Mutating a nanobody against FlgN

The target is the flagellar biosynthesis protein FlgN: MNEFITVIEDLTELFQELIQIEQTKLEAVKKNRITYVEDCMNKEQAAILKLRGLERKRELCQEKLGFEGDTFQVILSKISGEEHIMLKGMFNTLSDHVRLFQEINDSARTMIEINLHKINTAINNSQDGTKKDKKQWGGQL

The starting nanobody, numbered sequentially rather than by an antibody scheme, is: QLQLVESGGGLVQAGGSMRLSCAASRNIFFLTMGWHRQAPGKQRELVAKISLVGTSYADSVKGRFTISRDNTKNTVYLQMNSLKVEDTAVYYCAAYTLASSESYWGQGTQVTVSS

Computed backbone of the complex, before any changes:
């Protein structure tokens, strides 16, 4: 149980970091600051590697506790008393962070696509055919 | 709100192949995505799922079905090979958030395998 609680706390902290990265990335895209967008993408990739590791740990912790494949709702239905109240609060906080991250990430992806379209249109009108920067922007999450 | 739209179902002969698609209205990279099916007179069952940590399959489809995703198109695929009559079902795309009991479902697509 303590190991599981630690993983949920670590996930919540990581999504808080991801939210900050996405907010910074969205602002950099709006201001056409390409170097800053690249820095955010690098930080995002590092955070995603951590996320995969923590998600694997969460799955293993749930397996040890007899919650293999269970959603948070199902886990809460199997736990009572003070642990239930604590975990419900922790799960709700993590859920809120995940939802907020996804909203900002979607906005950043949309803004990147809009900017790539504008760049492609300008390049095609000037007949300057290099596409490397478009590929870099369009290839992220 | 997340919307899921399945396509690619239809009629196929046993031994044949078919690919189902599920288009999502939002980024799916951080979601667990799954394919479920419901055969006539049976309960809905999980067929395959994909998440950040990997894929898993029902025993009845291992080696024949492959789940994959294209995050740039927000689309999940189910490649179905060596189809059997018992694979006949309505196939549903589902999405689950990491930390929520919320689940999202498509309307389903019919797959009919004839002998």
């Amino acid at each position: 149980m303590n190991e599981f609680i630690t993983v949920i706390e670590d996930l919540t902290e990581l999504f808080q970091e991801l939210i900050q990265i996405e907010q910074t990335k969205l602002e950099a895209v709006k201001k056409n600051r390409i170097t800053y967008v690249e820095d955010c993408m690098n930080k995002e990739q590092a955070a995603i590697l951590k996320l995969r590791g923590l998600e694997r740990k969460r799955e293993l912790c749930q397996e040890k506790l007899g919650f293999e494949g269970d959603t948070f709702q199902v886990i809460l239905s199997k736990i009572s008393g003070e642990e239930h109240i604590m975990l419900k609060g922790m799960f709700n906080t993590l859920s809120d962070h995940v939802r907020l991250f996804q909203e900002i990430n979607d906005s950043a992806r949309t803004m990147i696509e809009i900017n790539l379209h504008k760049i492609n249109t300008a390049i095609n009108n000037s007949q300057d055919g290099t596409k490397k920067d478009k590929k870099q922007w369009g290839g992220q999450l | 709100q997340l919307q899921l739209v399945e396509s690619g179902g239809g009629l196929v002969q046993a031994g044949g192949s078919m690919r189902l698609s599920c288009a999502a209205s939002r980024n799916i990279f951080f979601l667990t995505m799954g394919w479920h099916r419901q055969a006539p007179g049976k309960q809905r069952e999980l067929v395959a799922k994909i998440s950040l940590v990997g894929t898993s399959y029902a025993d009845s489809v291992k080696g024949r079905f492959t789940i994959s995703r294209d995050n740039t198109k927000n689309t999940v695929y189910l490649q179905m090979n060596s189809l059997k009559v018992e694979d006949t079902a309505v196939y549903y795309c589902a999405a689950y958030t990491l930390a929520s009991s919320e689940s999202y479902w498509g309307q389903g697509t019919q797959v009919t395998v004839s002998s």

All structures and binding effects here come from computation, not from measurement.

What does Phe30→Ser do in the binder's CDR1 loop? It is predicted to weaken binding greatly, so the starting design remains the incumbent, the best so far. Phe30 rests against the target's Ile48, Leu51 and Phe101, whereas the serine design cannot be placed reliably. A small polar side chain probably cannot cover this hydrophobic patch.

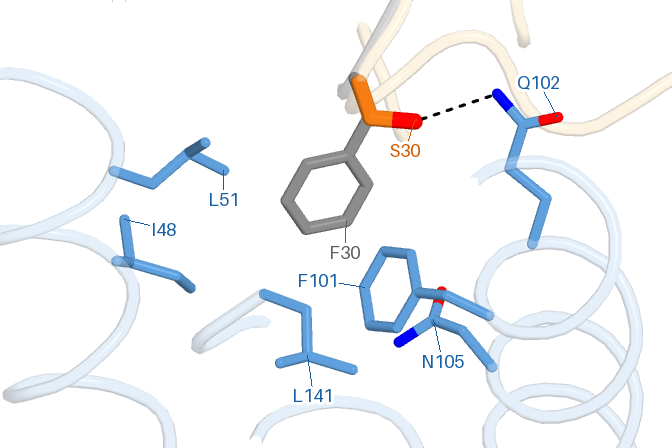
Phe30→Ser, with the old side chain gray, the new one orange, and target residues including Ile48, Leu51 and Phe101 blue. These views use one predicted model apiece and draw its polar contacts as dashes; the text counts only contacts that most of the models share.

How does the neighbouring Leu31→Tyr fare? This design is expected to be a stronger binder and becomes the incumbent. Leucine only grazes the target's Gln102, while tyrosine packs against it, perhaps because a flat ring offers the glutamine a broader surface.

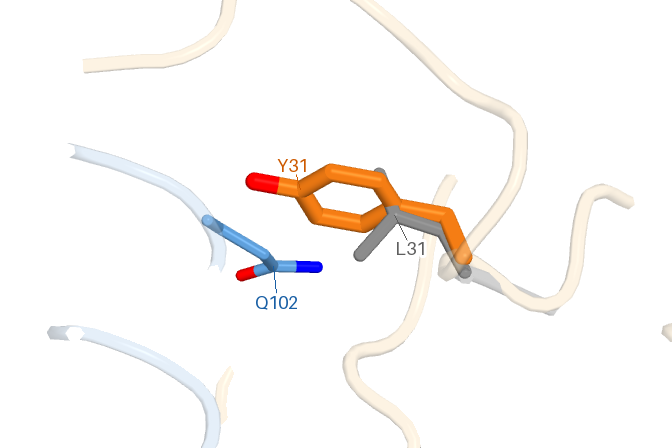
Leu31→Tyr beside the target's Gln102.

What about Val53→Thr in CDR2? Predicted binding is essentially unchanged, and valine stays. Both residues lie against the target's Glu55, Arg56 and Glu59 and make a backbone hydrogen bond to Arg56. Threonine adds a hydrogen bond to Glu59, which may only repay the cost of taking its hydroxyl out of water.

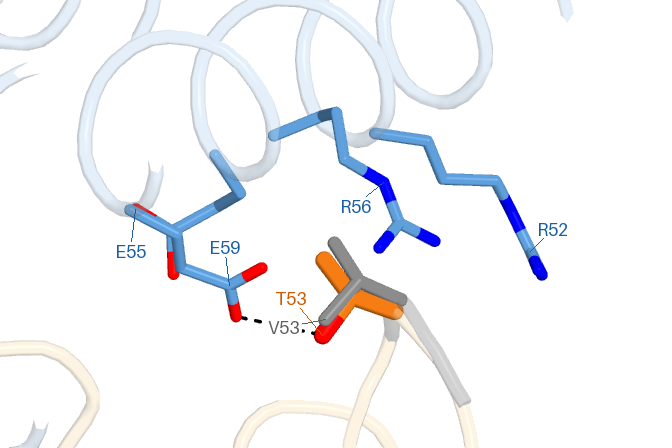
Val53→Thr with the target's Arg52, Glu55, Arg56 and Glu59.

Does Met33→Val in CDR1 matter? It is predicted to strengthen binding and is kept. Neither residue touches the target steadily, so the effect seems indirect. The binder's Phe29 gains contact with the target's Gln140, and the binder's Leu98 trades the target's Phe15 and Glu55 for Phe72, suggesting that the loops settle differently.

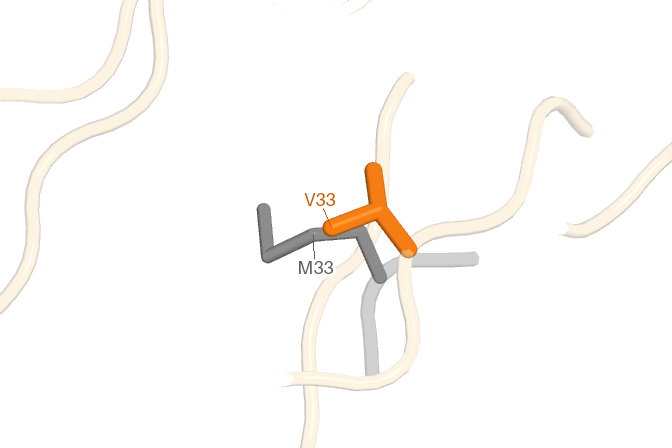
Met33→Val, with no target residue near enough to draw.

What follows from Leu98→Arg in CDR3? A much weaker binder is expected, and the incumbent stands. Leucine sits against the target's Arg58 and Phe72, but with arginine no dependable bound arrangement emerges. Placing a positive charge beside Arg58, where a nonpolar side chain fitted, is a plausible cause.

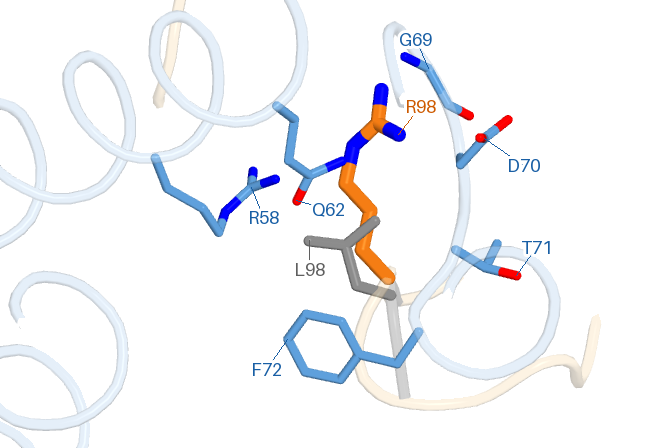
Leu98→Arg laid onto the earlier design's pose, near target residues including Arg58 and Phe72.

How does Phe30→Tyr, which adds a hydroxyl, compare? It is predicted to weaken binding and is dropped. In this incumbent, Phe30 contacts the target's Leu51, Phe101 and Leu141. Tyrosine instead meets Phe15, Glu55 and Val98, hydrogen bonding to Glu55, while the binder's Phe29 takes over Leu51 and Phe101. The hydroxyl appears to draw the ring out of its hydrophobic seat.

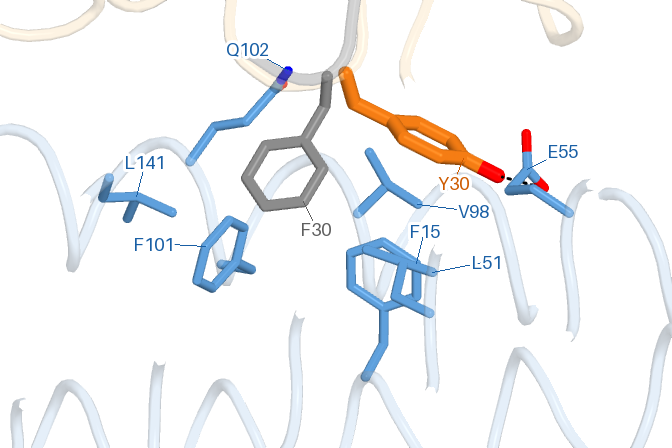
Phe30→Tyr among target residues including Phe15, Leu51, Glu55 and Phe101.

And Phe30→Met? This design is expected to be a weaker binder, so phenylalanine stays. Methionine keeps the target's Leu51 and Phe101 and adds Phe15, Val98 and Gln102, but loses Leu141. The binder's Leu52 also loses its backbone hydrogen bond to the target's Arg52. A flexible chain may touch more residues yet fit less snugly than a rigid ring.

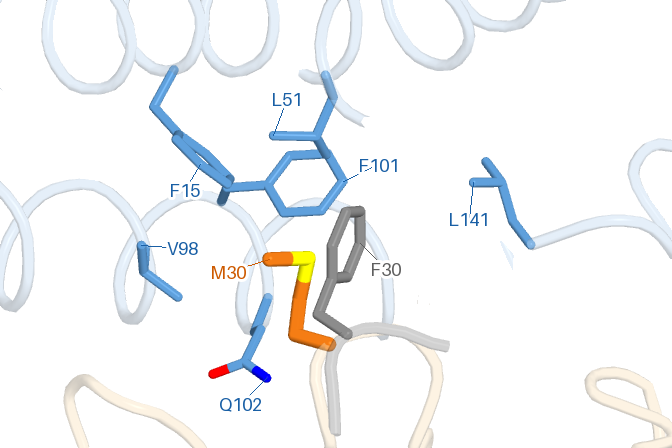
Phe30→Met among target residues including Leu51, Val98 and Phe101.

What happens with Tyr31→Ser? Binding is predicted to weaken, and tyrosine is retained. In this background both residues only brush the target's Gln102, so direct contact explains little. Elsewhere, the binder's Phe29 leaves the target's Gln140, and the backbone bond from binder Leu52 to target Arg52 disappears.

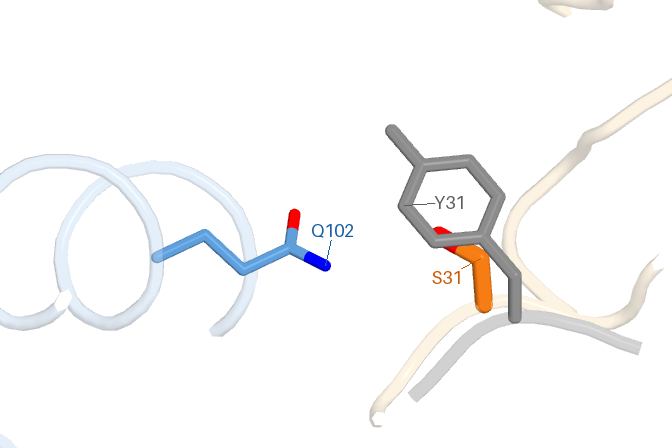
Tyr31→Ser beside the target's Gln102.

What if Tyr31→Leu restores the starting residue? The result is expected to be a weaker binder and is set aside. Leucine also just skims the target's Gln102. CDR3 contacts shift, and the same links to the target's Gln140 and Arg52 vanish as with serine. Tyrosine may therefore help by holding nearby binder residues in position.

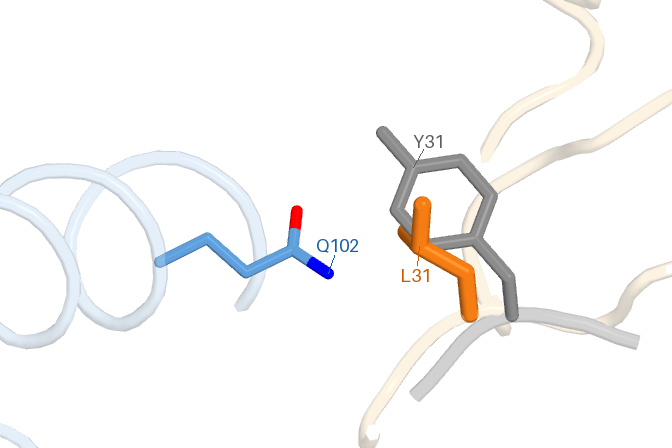
Tyr31→Leu beside the target's Gln102.

How does CDR2 respond to Leu52→Gln? The mutation is predicted to weaken binding and is not kept. Leucine leans on the target's Leu51 and makes the backbone bond to Arg52, whereas glutamine hardly reaches Ile48, Leu51 or Arg52. Its polar amide is probably a poor partner for this largely nonpolar spot.

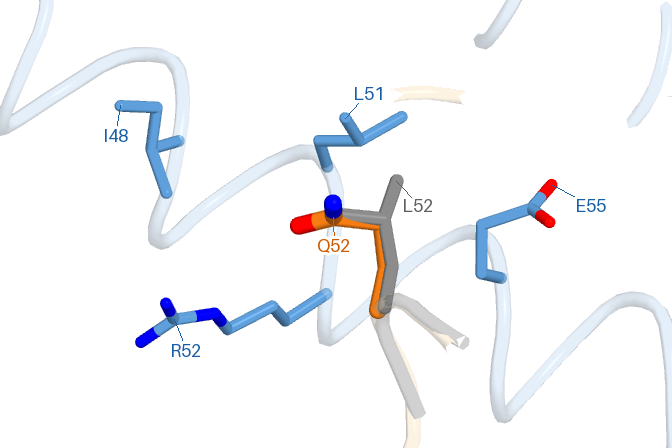
Leu52→Gln with the target's Ile48, Leu51, Arg52 and Glu55.

What is the effect of Phe29→Tyr in CDR1? A weaker binder is expected, leaving the incumbent in place. Tyrosine keeps the target's Ile48 and Leu141, loses Gln140 and gains a hydrogen bond to Arg52. Other binder residues gain packing, so the contacts do not readily explain the result.

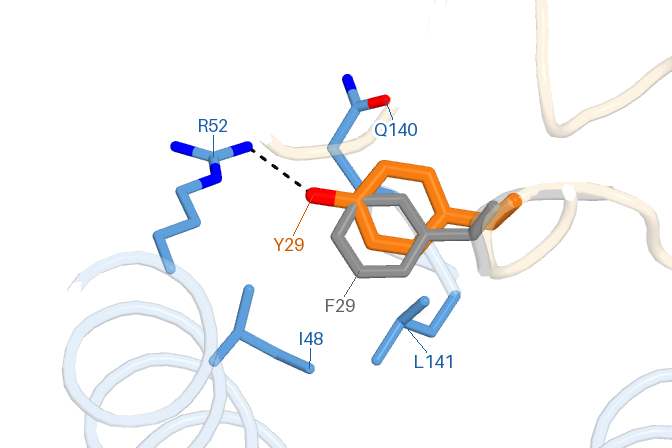
Phe29→Tyr with the target's Ile48, Arg52, Gln140 and Leu141.

Where does Thr97→Ser in CDR3 lead? It is predicted to strengthen binding, giving a new incumbent. Threonine has no stable target contact, but serine hydrogen bonds to the target's Gln102. The binder's Leu98 and Ala99 gain backbone hydrogen bonds to the target's Ser95 and Arg99, respectively, although some packing is lost, including that of Leu98 on the target's Arg58. Removing a methyl group may let the loop lie better along the helix.

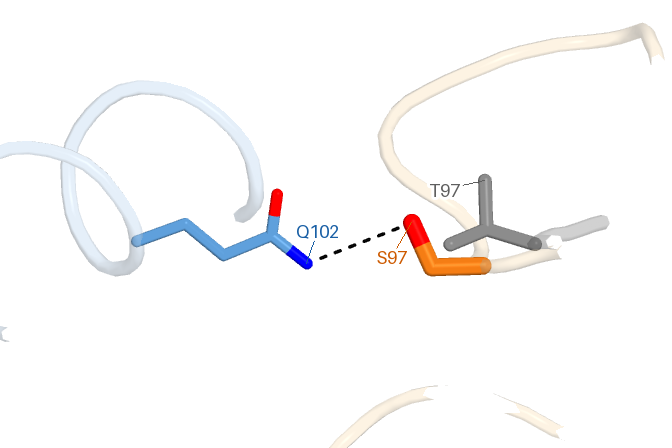
Thr97→Ser beside the target's Gln102.

What does Ser100→Asp do in the same loop? This design is expected to be a stronger binder and is carried forward. Neither residue holds a steady contact with the target, though the binder's Leu98 regains the target's Arg58. The negative charge might suit an arginine-rich site or alter the loop's shape, but the contacts establish neither.

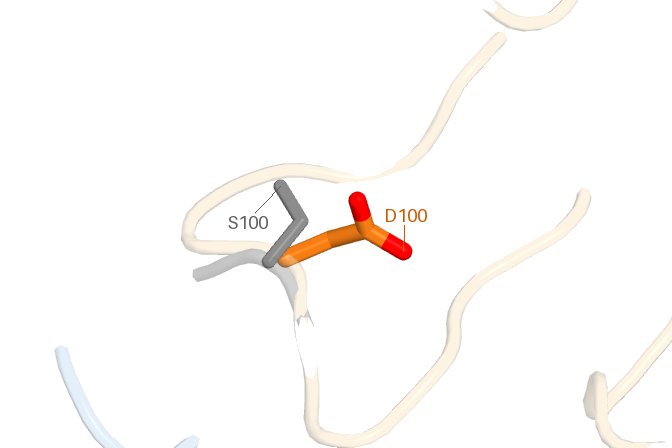
Ser100→Asp, with no target residue near enough to draw.

How does Leu52→Tyr turn out? It is predicted to weaken binding sharply, so leucine stays. Tyrosine preserves the contacts with the target's Leu51 and Arg52 and adds Glu55. However, binder Arg26 loses its packing on target Asp106, as does binder Val53 on target Glu59. The bulkier ring may nudge the nanobody out of position.

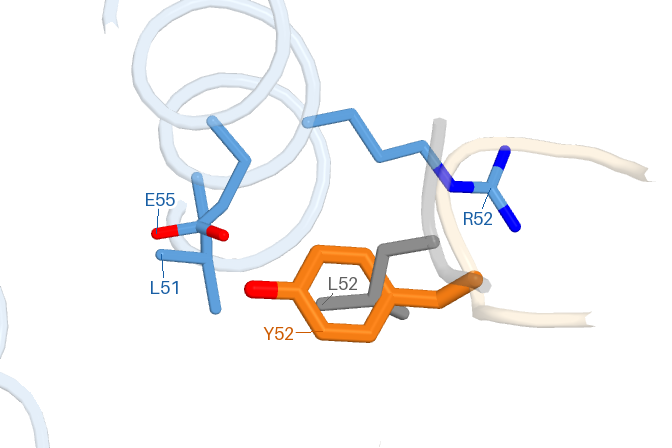
Leu52→Tyr with the target's Leu51, Arg52 and Glu55.

What does Phe30→Tyr do now that CDR3 has changed? The design is expected to be a far weaker binder and is discarded. Tyrosine keeps the target's Leu51 but exchanges Ile48 and Phe101 for Phe15, Glu55 and Val98. Again, its hydrogen bond to Glu55 seems not to compensate for the displaced ring.

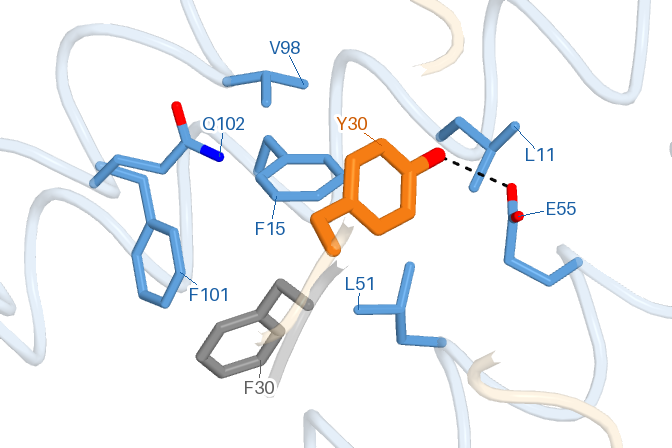
Phe30→Tyr among target residues including Phe15, Leu51, Glu55 and Val98.

What about Phe30→Val? Weaker binding is predicted, and the incumbent holds. Valine retains the target's Phe101 and picks up Phe15, Val98 and Gln102, but gives up Ile48 and Leu51. The binder's Tyr31 also stops packing against Gln102. Although hydrophobic, valine is probably too short to span the patch that phenylalanine covers.

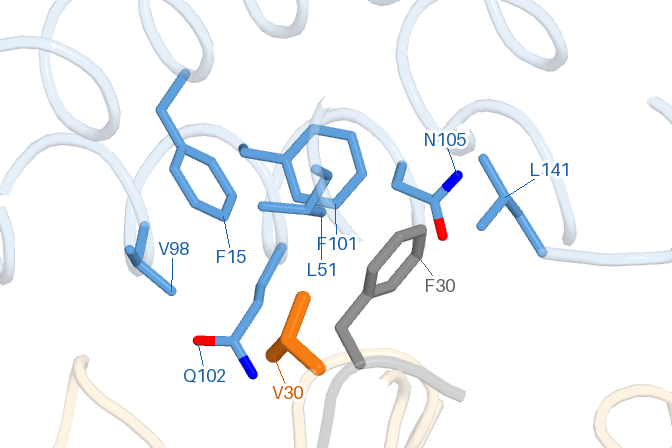
Phe30→Val among target residues including Phe15, Leu51, Val98 and Phe101.

How does Leu52→Asp compare? It is predicted to weaken binding greatly and is not adopted. Aspartate keeps the backbone bond to the target's Arg52 but loses leucine's packing on Leu51 and Arg52. It also brings a negative charge close to the target's Glu55, so repulsion likely compounds the loss.

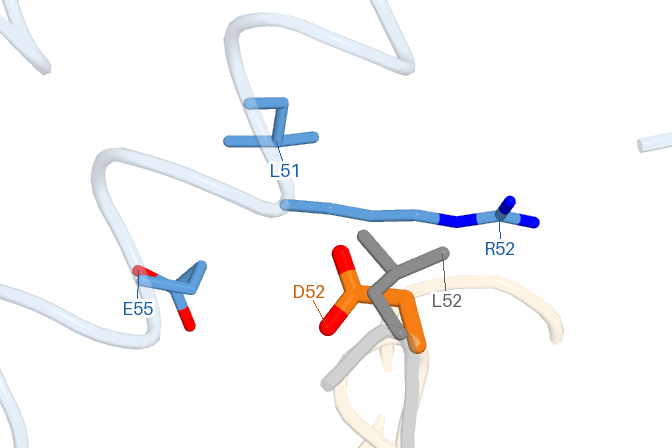
Leu52→Asp with the target's Leu51, Arg52 and Glu55.

Which design comes out best overall? It carries Leu31→Tyr, Met33→Val, Thr97→Ser and Ser100→Asp, has a confidently modelled interface, and is expected to be a much stronger binder than the start: QLQLVESGGGLVQAGGSMRLSCAASRNIFFYTVGWHRQAPGKQRELVAKISLVGTSYADSVKGRFTISRDNTKNTVYLQMNSLKVEDTAVYYCAAYSLADSESYWGQGTQVTVSS

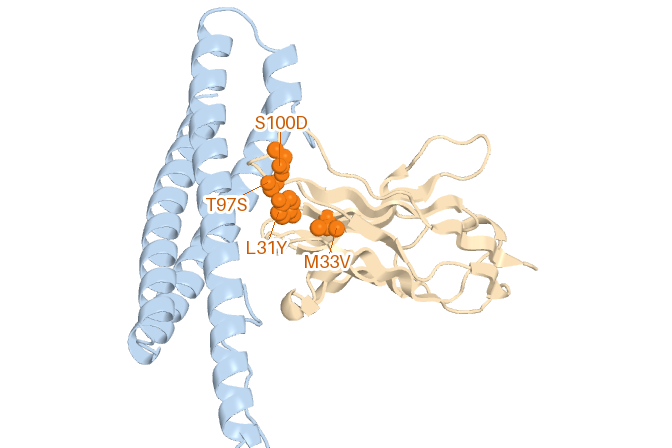
The whole complex, with the target pale blue, the binder pale orange and the side chains that differ from the start as orange spheres.

What does FlgN want from a binder? The predictions favor well-fitted nonpolar side chains at the centre: the binder's Phe29 and Phe30 over the target's Ile48, Leu51, Phe101 and Leu141, its Leu52 against target Leu51 and Arg52, and its Leu98 against target Arg58, Phe72 and Val98. Around these, they favor tyrosine at binder position 31 and a small hydrogen-bonding serine at 97, both facing the target's Gln102. Valine at 33 and aspartate at 100 appear to help without steady contact. The binder's Arg26 forms a salt bridge with target Asp106, and its Asn27 and Asn74 hydrogen bond to target Arg109, though these positions are untested.

The predictions disfavor smaller, more flexible or hydroxyl-bearing replacements for the binder's Phe30, tyrosine at 29, polar, acidic or bulkier residues at 52, and arginine at 98. An extra hydrogen bond alone is no reason to expect stronger binding, especially where it disturbs hydrophobic packing.